Exploring a minibinder interface with a nucleotidyl transferase domain

We start with an 88-residue minibinder that lays two helices against its target, a polymerase nucleotidyl transferase domain-containing protein from Candidatus Magasanikbacteria. All the structures and binding effects here come from computation, and none is a laboratory measurement.

The target sequence: MNIQVTQLKKRAIPTLKKYGVRGAFVFGSFSRGDFTKKSDVDLLIDFPPGASLFDAIGLQHELEKKLGRDVDVVSKRGIKPRFAKYIEGDLIRIL

The starting binder: DEELEEEKEKQEYRLHIAEMKLKNRKEGYSAIKELVKEAEESGGSEEELKELKDLEKALKRDYDKALREYNITKEELEKAEERVKANQ

Folding the sequences together gives this model.
């Protein structure tokens, strides 16, 4: 786990726990280490049953405040199986 | 050939991710617009209306950004598809 993801994890964990997510993973440029100062943080989230659209929006916006960057939240359940190989190679678990 | 097909499939994956983001942001923006309309019609408190309108602006920004990213990703897939076609 690269140092930037380790620091991201420390800052994000309280908010992730507040929203009761069952799992959280970094993917994209932050997991690969090729991010820039303007790169978004891409998160794959395993939401609990009954989570609403506004729970996802609230999580995104609160994390943006904590991390000082735009955050994109993608639900784990939405990934098509044929693309699993591409995302599996990028995942770093943070919760 | 095989390298070009692999790049095309990787772009299909990137488009899938962009589509998921766009769908979520479109739904969020649509939902907040309805909530703002309902609050205006019902005469909700000024504080509640202000909060909803601020959220509407944030969700419009999120939607507009997701749409731009989707369009860029779709264009990149089209270029990858053209390379595969041209190599056949």
């Amino acid at each position: 786990m690269n140092i930037q993801v380790t620091q991201l994890k420390k800052r994000a964990i309280p908010t992730l726990k507040k929203y009761g997510v069952r799992g959280a993973f970094v993917f994209g440029s932050f997991s690969r280490g090729d991010f820039t100062k303007k790169s978004d943080v891409d998160l794959l989230i395993d939401f609990p049953p009954g989570a609403s659209l506004f729970d996802a929006i609230g999580l995104q916006h609160e994390l943006e405040k904590k991390l000082g960057r735009d955050v994109d939240v993608v639900s784990k359940r939405g990934i098509k199986p044929r693309f699993a190989k591409y995302i599996e190679g990028d995942l770093i678990r943070i919760l | 050939d095989e390298e070009l097909e692999e790049e095309k499939e990787k772009q299909e994956y990137r488009l899938h991710i962009a589509e998921m983001k766009l769908k979520n942001r479109k739904e969020g923006y649509s939902a907040i617009k309805e909530l703002v309309k309902e609050a205006e019609e019902s005469g909700g408190s000024e504080e509640e209306l202000k909060e909803l309108k601020d959220l509407e602006k944030a969700l419009k920004r999120d939607y507009d950004k997701a749409l731009r990213e989707y369009n860029i990703t779709k264009e990149e897939l089209e270029k990858a598809e053209e390379r595969v076609k041209a190599n056949q």

The binder's first helix makes most of the contact. Near one end, its Glu9, Lys10, Glu12, Tyr13 and His16 meet the target's stretch from Gly78 to Ile87. In the middle, its Met20, Lys21 and Arg25 reach a target strand carrying Asp72 and Val74. Farther along, its Ala31 and Leu35 cover the target's Phe54. The second helix lies against the target's Ile57, Gln60 and His61 and continues toward a cluster of acidic side chains.

We compare each candidate with the reference, the best design up to that point. Mutations are always in the binder.

We begin with I17F+L59T, which is predicted to weaken binding. In the first helix, Ile17 only grazes the target, whereas phenylalanine rests against the target's Phe27, Val74, Ile79 and Ile87. In the second, Thr59 keeps leucine's contact with the target's Ile57, though with a more polar side chain. The binder's Lys21 also loses its salt bridge to Asp42. Either mutation could be responsible, and the starting design remains the reference.

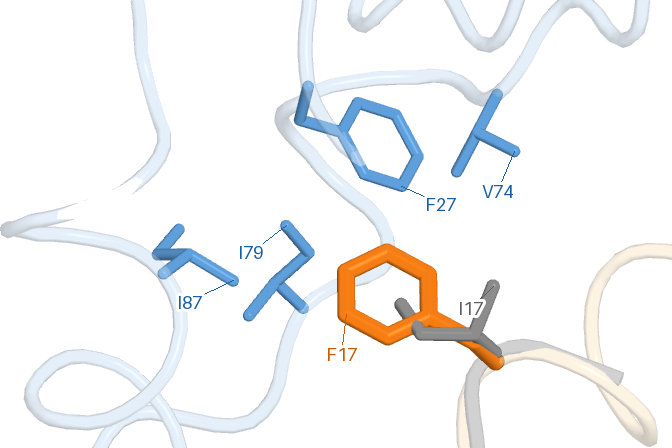
I17F beside the target's Phe27, Val74, Ile79 and Ile87, with the old side chain in gray, the new one in orange and target residues in blue. Here and below, any dashes link polar atoms that lie close in one sampled model; the description keeps to bonds found in a majority of the models.

Y13F comes out behind in the prediction. Both rings sit against the target's Phe83, Tyr86 and Ile87, so the contacts do not explain the loss. The only chemical difference is tyrosine's hydroxyl, which apparently contributes something here.

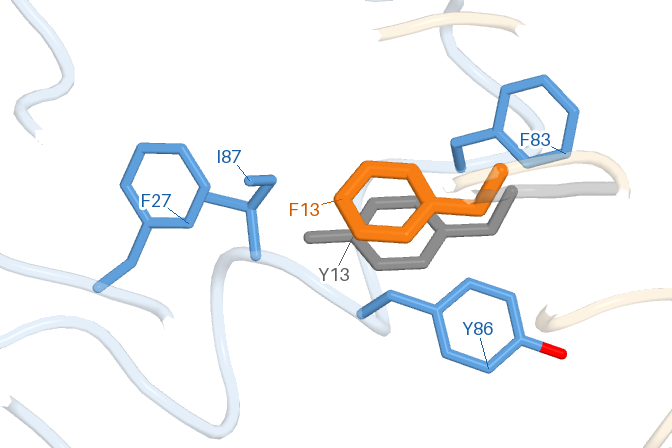
Y13F with the target's Phe27, Phe83, Tyr86 and Ile87.

M20L+R25N, both in the middle of the first helix, is predicted to boost binding. Leucine keeps methionine's contacts with the target's Val74 and Gly78 but lets go of Ile79. Asparagine retains arginine's hydrogen bond to the target's Gln60 while giving up the salt bridge to Asp72. The binder's Leu55 now touches His61, and its Asp62 stops hydrogen bonding to that histidine. Shorter, less flexible side chains may cost less to hold in place, though we cannot divide the credit. This candidate becomes the reference.

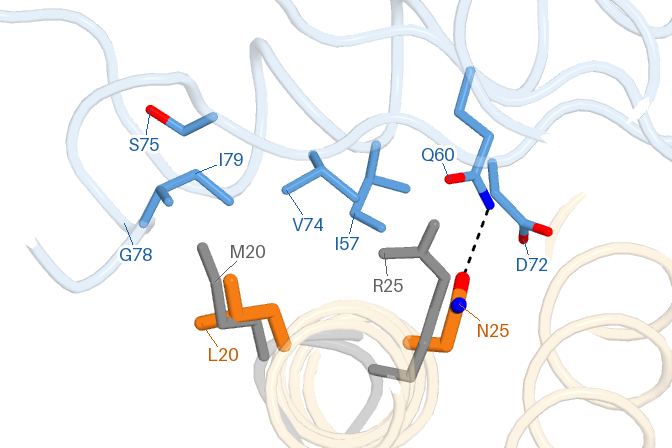
M20L+R25N among the target's Ile57, Gln60, Asp72, Val74, Gly78 and Ile79.

R61T, in the second helix, leaves predicted binding about the same. The arginine only brushes the target's Glu64 and Asp70, and threonine makes no lasting contact, so there seems to be little to lose. We keep the reference.

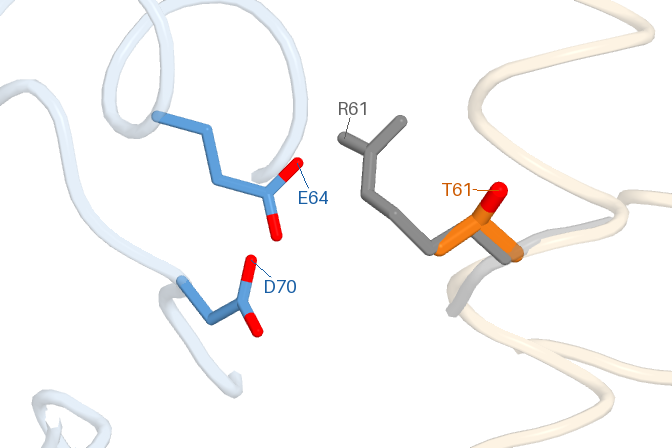
R61T near the target's Glu64 and Asp70.

K21E+E69Y is predicted to diminish binding greatly. Lys21 forms salt bridges with the target's Asp42 and Asp72. Glutamate still lies against Asp72 and Val74, but puts a negative charge beside those aspartates. In the second helix, Tyr69 removes a negative charge near the target's Asp40 and Asp72 and finds no stable partner. The charge reversal at position 21 is the likelier cause, although it is not tested alone.

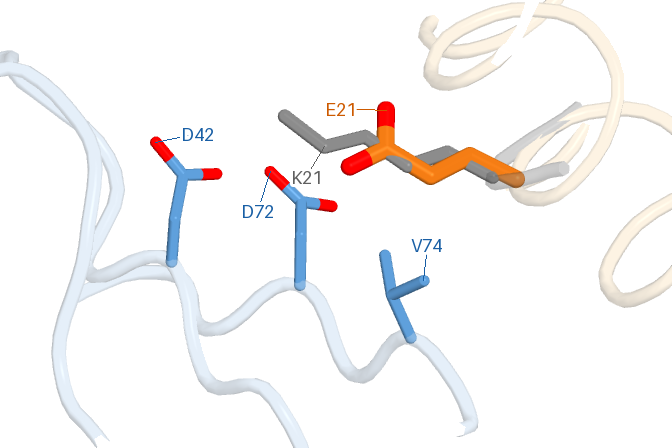
K21E with the target's Asp42, Asp72 and Val74.

I17Q+E69V comes out far behind in the prediction, and the binder can no longer be placed on the target with confidence. In the reference, Ile17 touches the target's Phe27, while Glu69 sits near acidic groups. A polar glutamine may suit that hydrophobic spot poorly, and valine is less favorable in a helix than glutamate. Without a reliable structure, both ideas remain guesses.

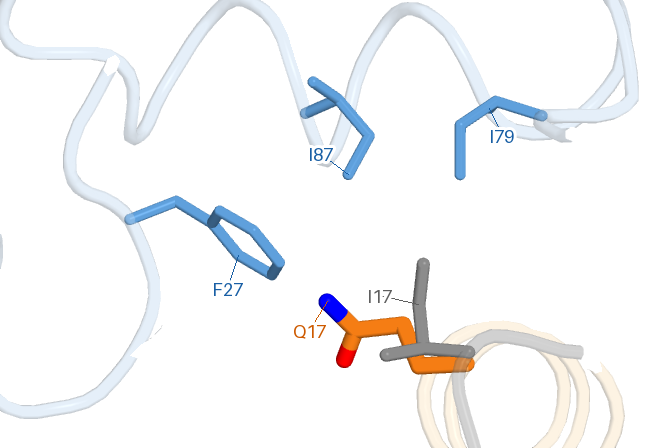
I17Q with the target's Phe27, Ile79 and Ile87.

With K10R, predicted binding is essentially unchanged. Lysine and arginine both lean on the target's Tyr86 from the first helix, and either long, positive side chain seems adequate. Lysine stays.

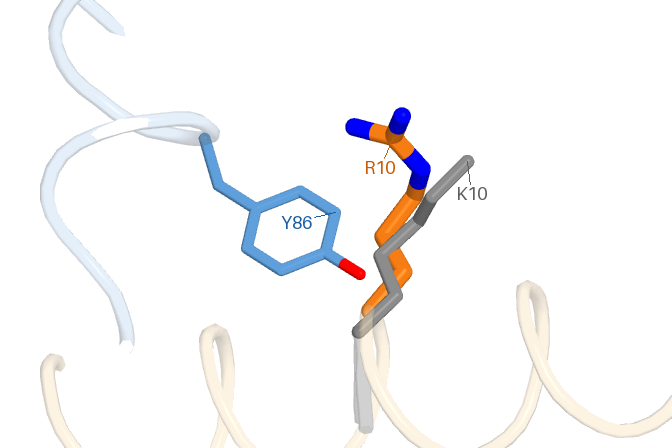
K10R beside the target's Tyr86.

Y13F+L20F is predicted to weaken binding substantially. Phe13 holds on to the target's Phe83 and Tyr86 but loses Ile87. Phe20 adds Ser75 to leucine's partners, Val74 and Gly78. Meanwhile, the binder's Lys21 parts from Asp42, Asn25 from Gln60 and Leu55 from His61. Y13F alone carried a smaller penalty in the starting design, which suggests that the bulky ring at position 20 adds harm, perhaps by displacing the helix.

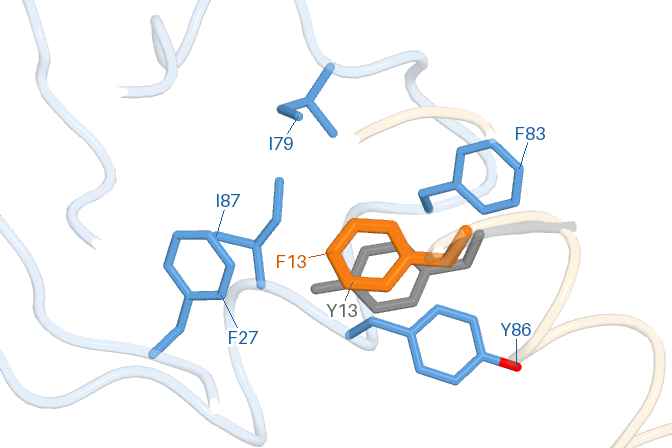
Y13F with the target's Phe27, Ile79, Phe83, Tyr86 and Ile87.

For Y13R, the prediction is a large drop in binding. Arginine reaches the target's Phe83 and Tyr86 but not Ile87, and the binder's Glu9, a turn away, loses its polar links to Arg82, Lys85 and Tyr86. A flexible, charged side chain is probably a poor substitute for a ring on this hydrophobic patch.

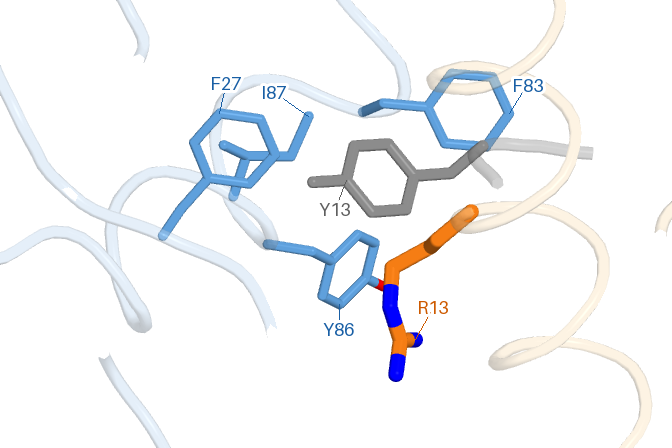
Y13R with the target's Phe27, Phe83, Tyr86 and Ile87.

H16Y is predicted to diminish binding sharply. Locally, little looks amiss: like histidine, tyrosine hydrogen bonds to the target's backbone at Gly78 and Lys80 and lies against Lys80 and Phe83, and it even adds Ile79. But the binder's Glu9 loses its salt bridge to Arg82 and its packing against Tyr86, and Leu20 leaves Gly78. The longer ring may satisfy the same backbone groups only by shifting the helix.

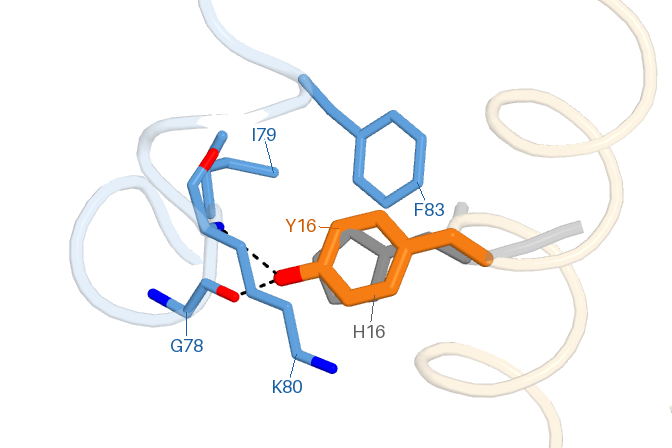
H16Y with the target's Gly78, Ile79, Lys80 and Phe83.

E12Y+R61E makes no appreciable difference to predicted binding. In the first helix, Tyr12 keeps glutamate's contact with the target's Phe83 but gives up the salt bridge to Arg82, and the binder's Glu9 loses its polar links to Lys85 and Tyr86. Glu61, like threonine before it, stays clear of the target. These polar contacts appear negotiable, unless the new ring makes up for them. The reference stands.

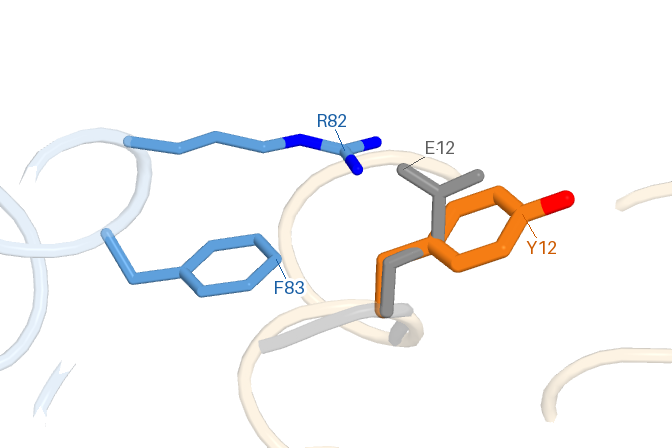
E12Y beside the target's Arg82 and Phe83.

L55F comes out ahead in the prediction. From the second helix, leucine touches only the target's His61, while phenylalanine spans both His61 and Ile57. The binder's Arg61 also forms salt bridges with the target's Glu64 and Asp70. The broader side chain plausibly covers more of the target's helix, and since the mutation comes alone, it earns the credit. We carry Phe55 into the new reference.

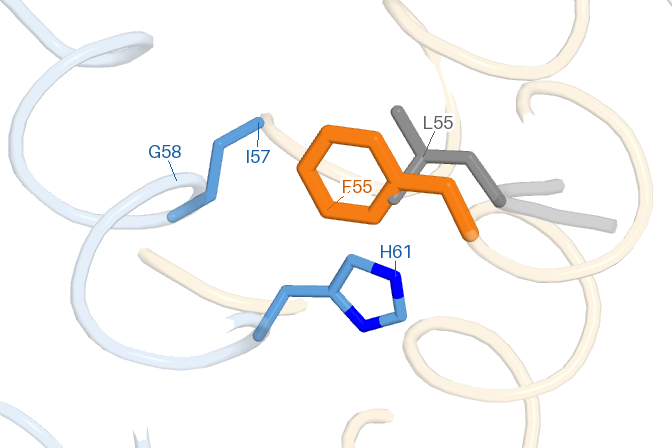
L55F against the target's Ile57, Gly58 and His61.

E9Q+F55K is predicted to weaken binding. Gln9 keeps the hydrogen bond to the target's Tyr86, but loses glutamate's packing against that ring and its salt bridge to Lys85. Lys55 abandons Ile57 and His61, and the binder's Asn25 loses its hydrogen bond to Gln60. Given what phenylalanine just gained, its removal probably matters, though both mutations may contribute.

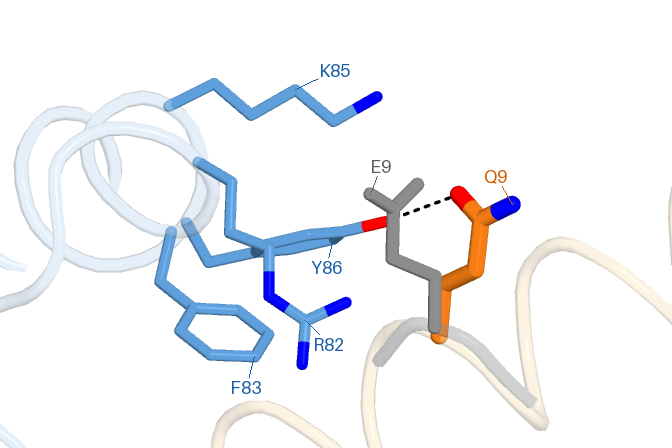
E9Q with the target's Arg82, Phe83, Lys85 and Tyr86.

Y13N+N24D falls far behind in the prediction. Of tyrosine's partners on the target, Asn13 retains only Tyr86, and the binder's neighboring Lys10 and Glu12 slip off Tyr86 and Phe83. In the middle of the helix, Asp24 touches the target's Leu53, which asparagine only skims, bringing a charge to a hydrophobic residue. The earlier results point to the loss of Tyr13, but Asp24 may share the blame.

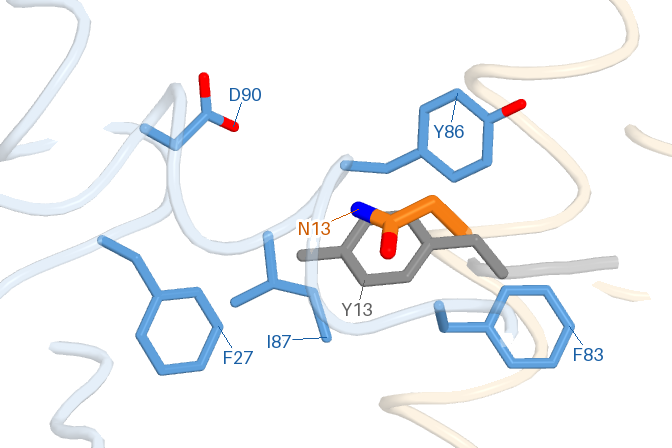
Y13N with the target's Phe27, Phe83, Tyr86, Ile87 and Asp90.

L20F+F55H is predicted to diminish binding by a wide margin. Phe20 again extends to the target's Ser75 as well as Val74 and Gly78, and again the binder's Asn25 loses Gln60. His55, though aromatic, is smaller and more polar than phenylalanine and does not hold Ile57 or His61. The result fits crowding at one position and lost coverage at the other, without separating them.

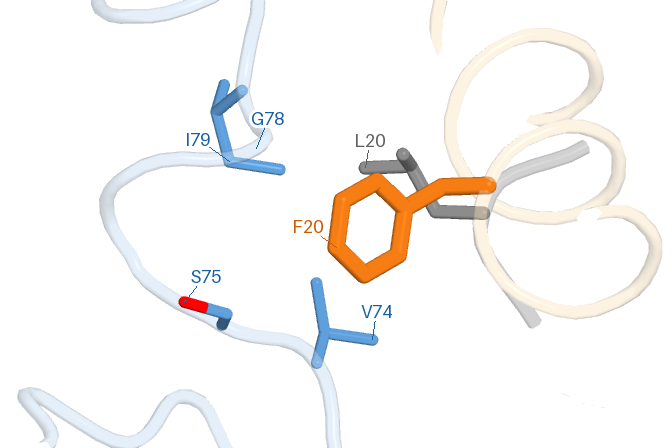
L20F with the target's Val74, Ser75, Gly78 and Ile79.

Y13V is predicted to weaken binding severely. Valine still touches the target's Phe83, Tyr86 and Ile87, but the binder's Glu9 loses Lys85, Lys10 loses Tyr86 and Asn25 loses Gln60. A small, branched side chain probably cannot fill the space as tyrosine does. Touching the same residues need not mean fitting them equally well.

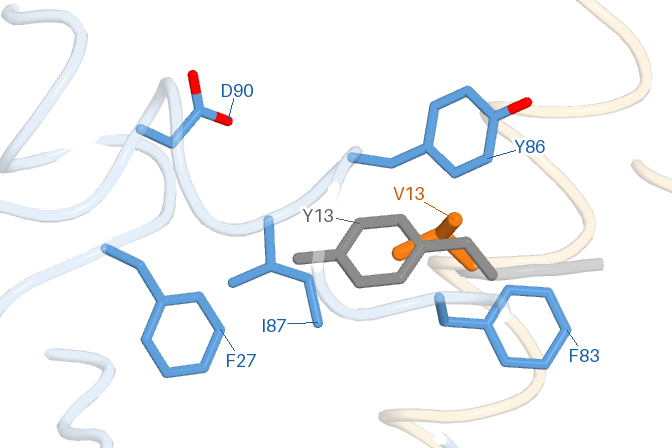
Y13V with the target's Phe27, Phe83, Tyr86, Ile87 and Asp90.

L59I+D62K, both in the second helix, is predicted to strengthen binding. Isoleucine preserves leucine's contact with the target's Ile57. Asp62 hydrogen bonds to the target's Gln60, but sits uncomfortably close to the like charges of Glu64 and Asp70. Lysine instead lies along Glu64, forms salt bridges with Glu64 and Asp72, and hydrogen bonds to the backbone of Val71. Turning repulsion into attraction is the likely explanation, although Ile59 may help too. Both mutations are kept.

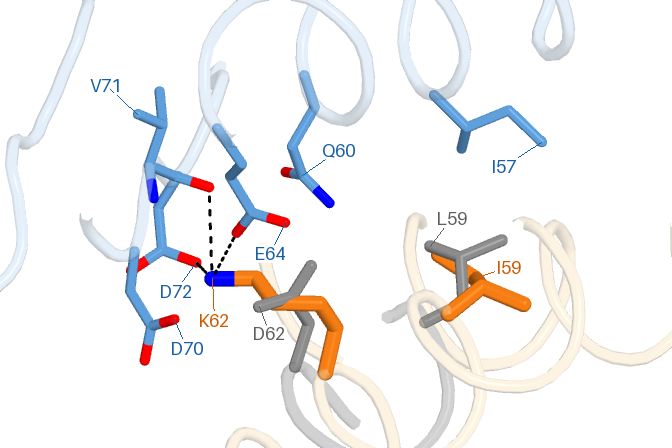
L59I+D62K with the target's Ile57, Gln60, Glu64, Asp70, Val71 and Asp72.

That candidate is the best overall. It carries M20L+R25N+L55F+L59I+D62K, has a confidently modelled interface, and comes out far ahead of the starting design in the prediction.

The final binder: DEELEEEKEKQEYRLHIAELKLKNNKEGYSAIKELVKEAEESGGSEEELKELKDFEKAIKRKYDKALREYNITKEELEKAEERVKANQ

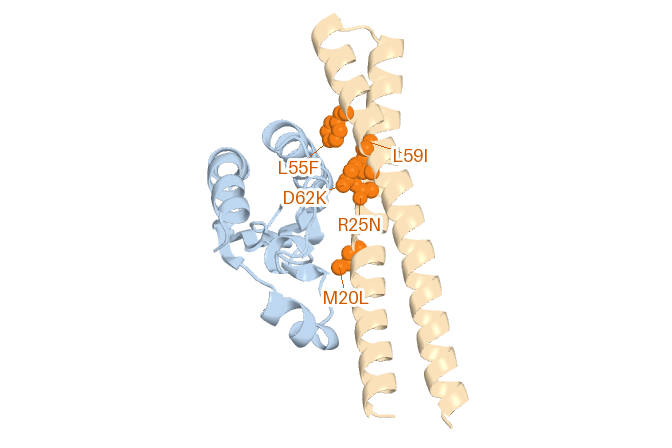
The whole final complex, with the target in pale blue, the binder in pale orange and the side chains that differ from the start as orange spheres.

So what does this target want? Around its Phe83, Tyr86 and Ile87, the predictions favor tyrosine at binder position 13, where even phenylalanine falls short, and histidine rather than the larger tyrosine at 16, against the target's backbone. They favor medium-sized aliphatic side chains at 17 and 20, with a short amide at 25 reaching the target's Gln60, though that evidence comes from paired mutations. Over the target's Ile57 and His61 they favor phenylalanine at 55, with an aliphatic neighbor at 59, while binder positions 31, 32 and 35 cover Phe54.

Facing the target's acidic cluster of Asp40, Asp42, Glu64, Asp70 and Asp72, the predictions favor lysines at binder positions 21 and 62, alongside the untested Lys65. Positions 10, 12 and 61 tolerate the substitutions tried. The changes to avoid, on this computed evidence, are replacing Tyr13, adding bulk at 16, 17 or 20, making 55 polar, and placing a negative charge at 21 or 62.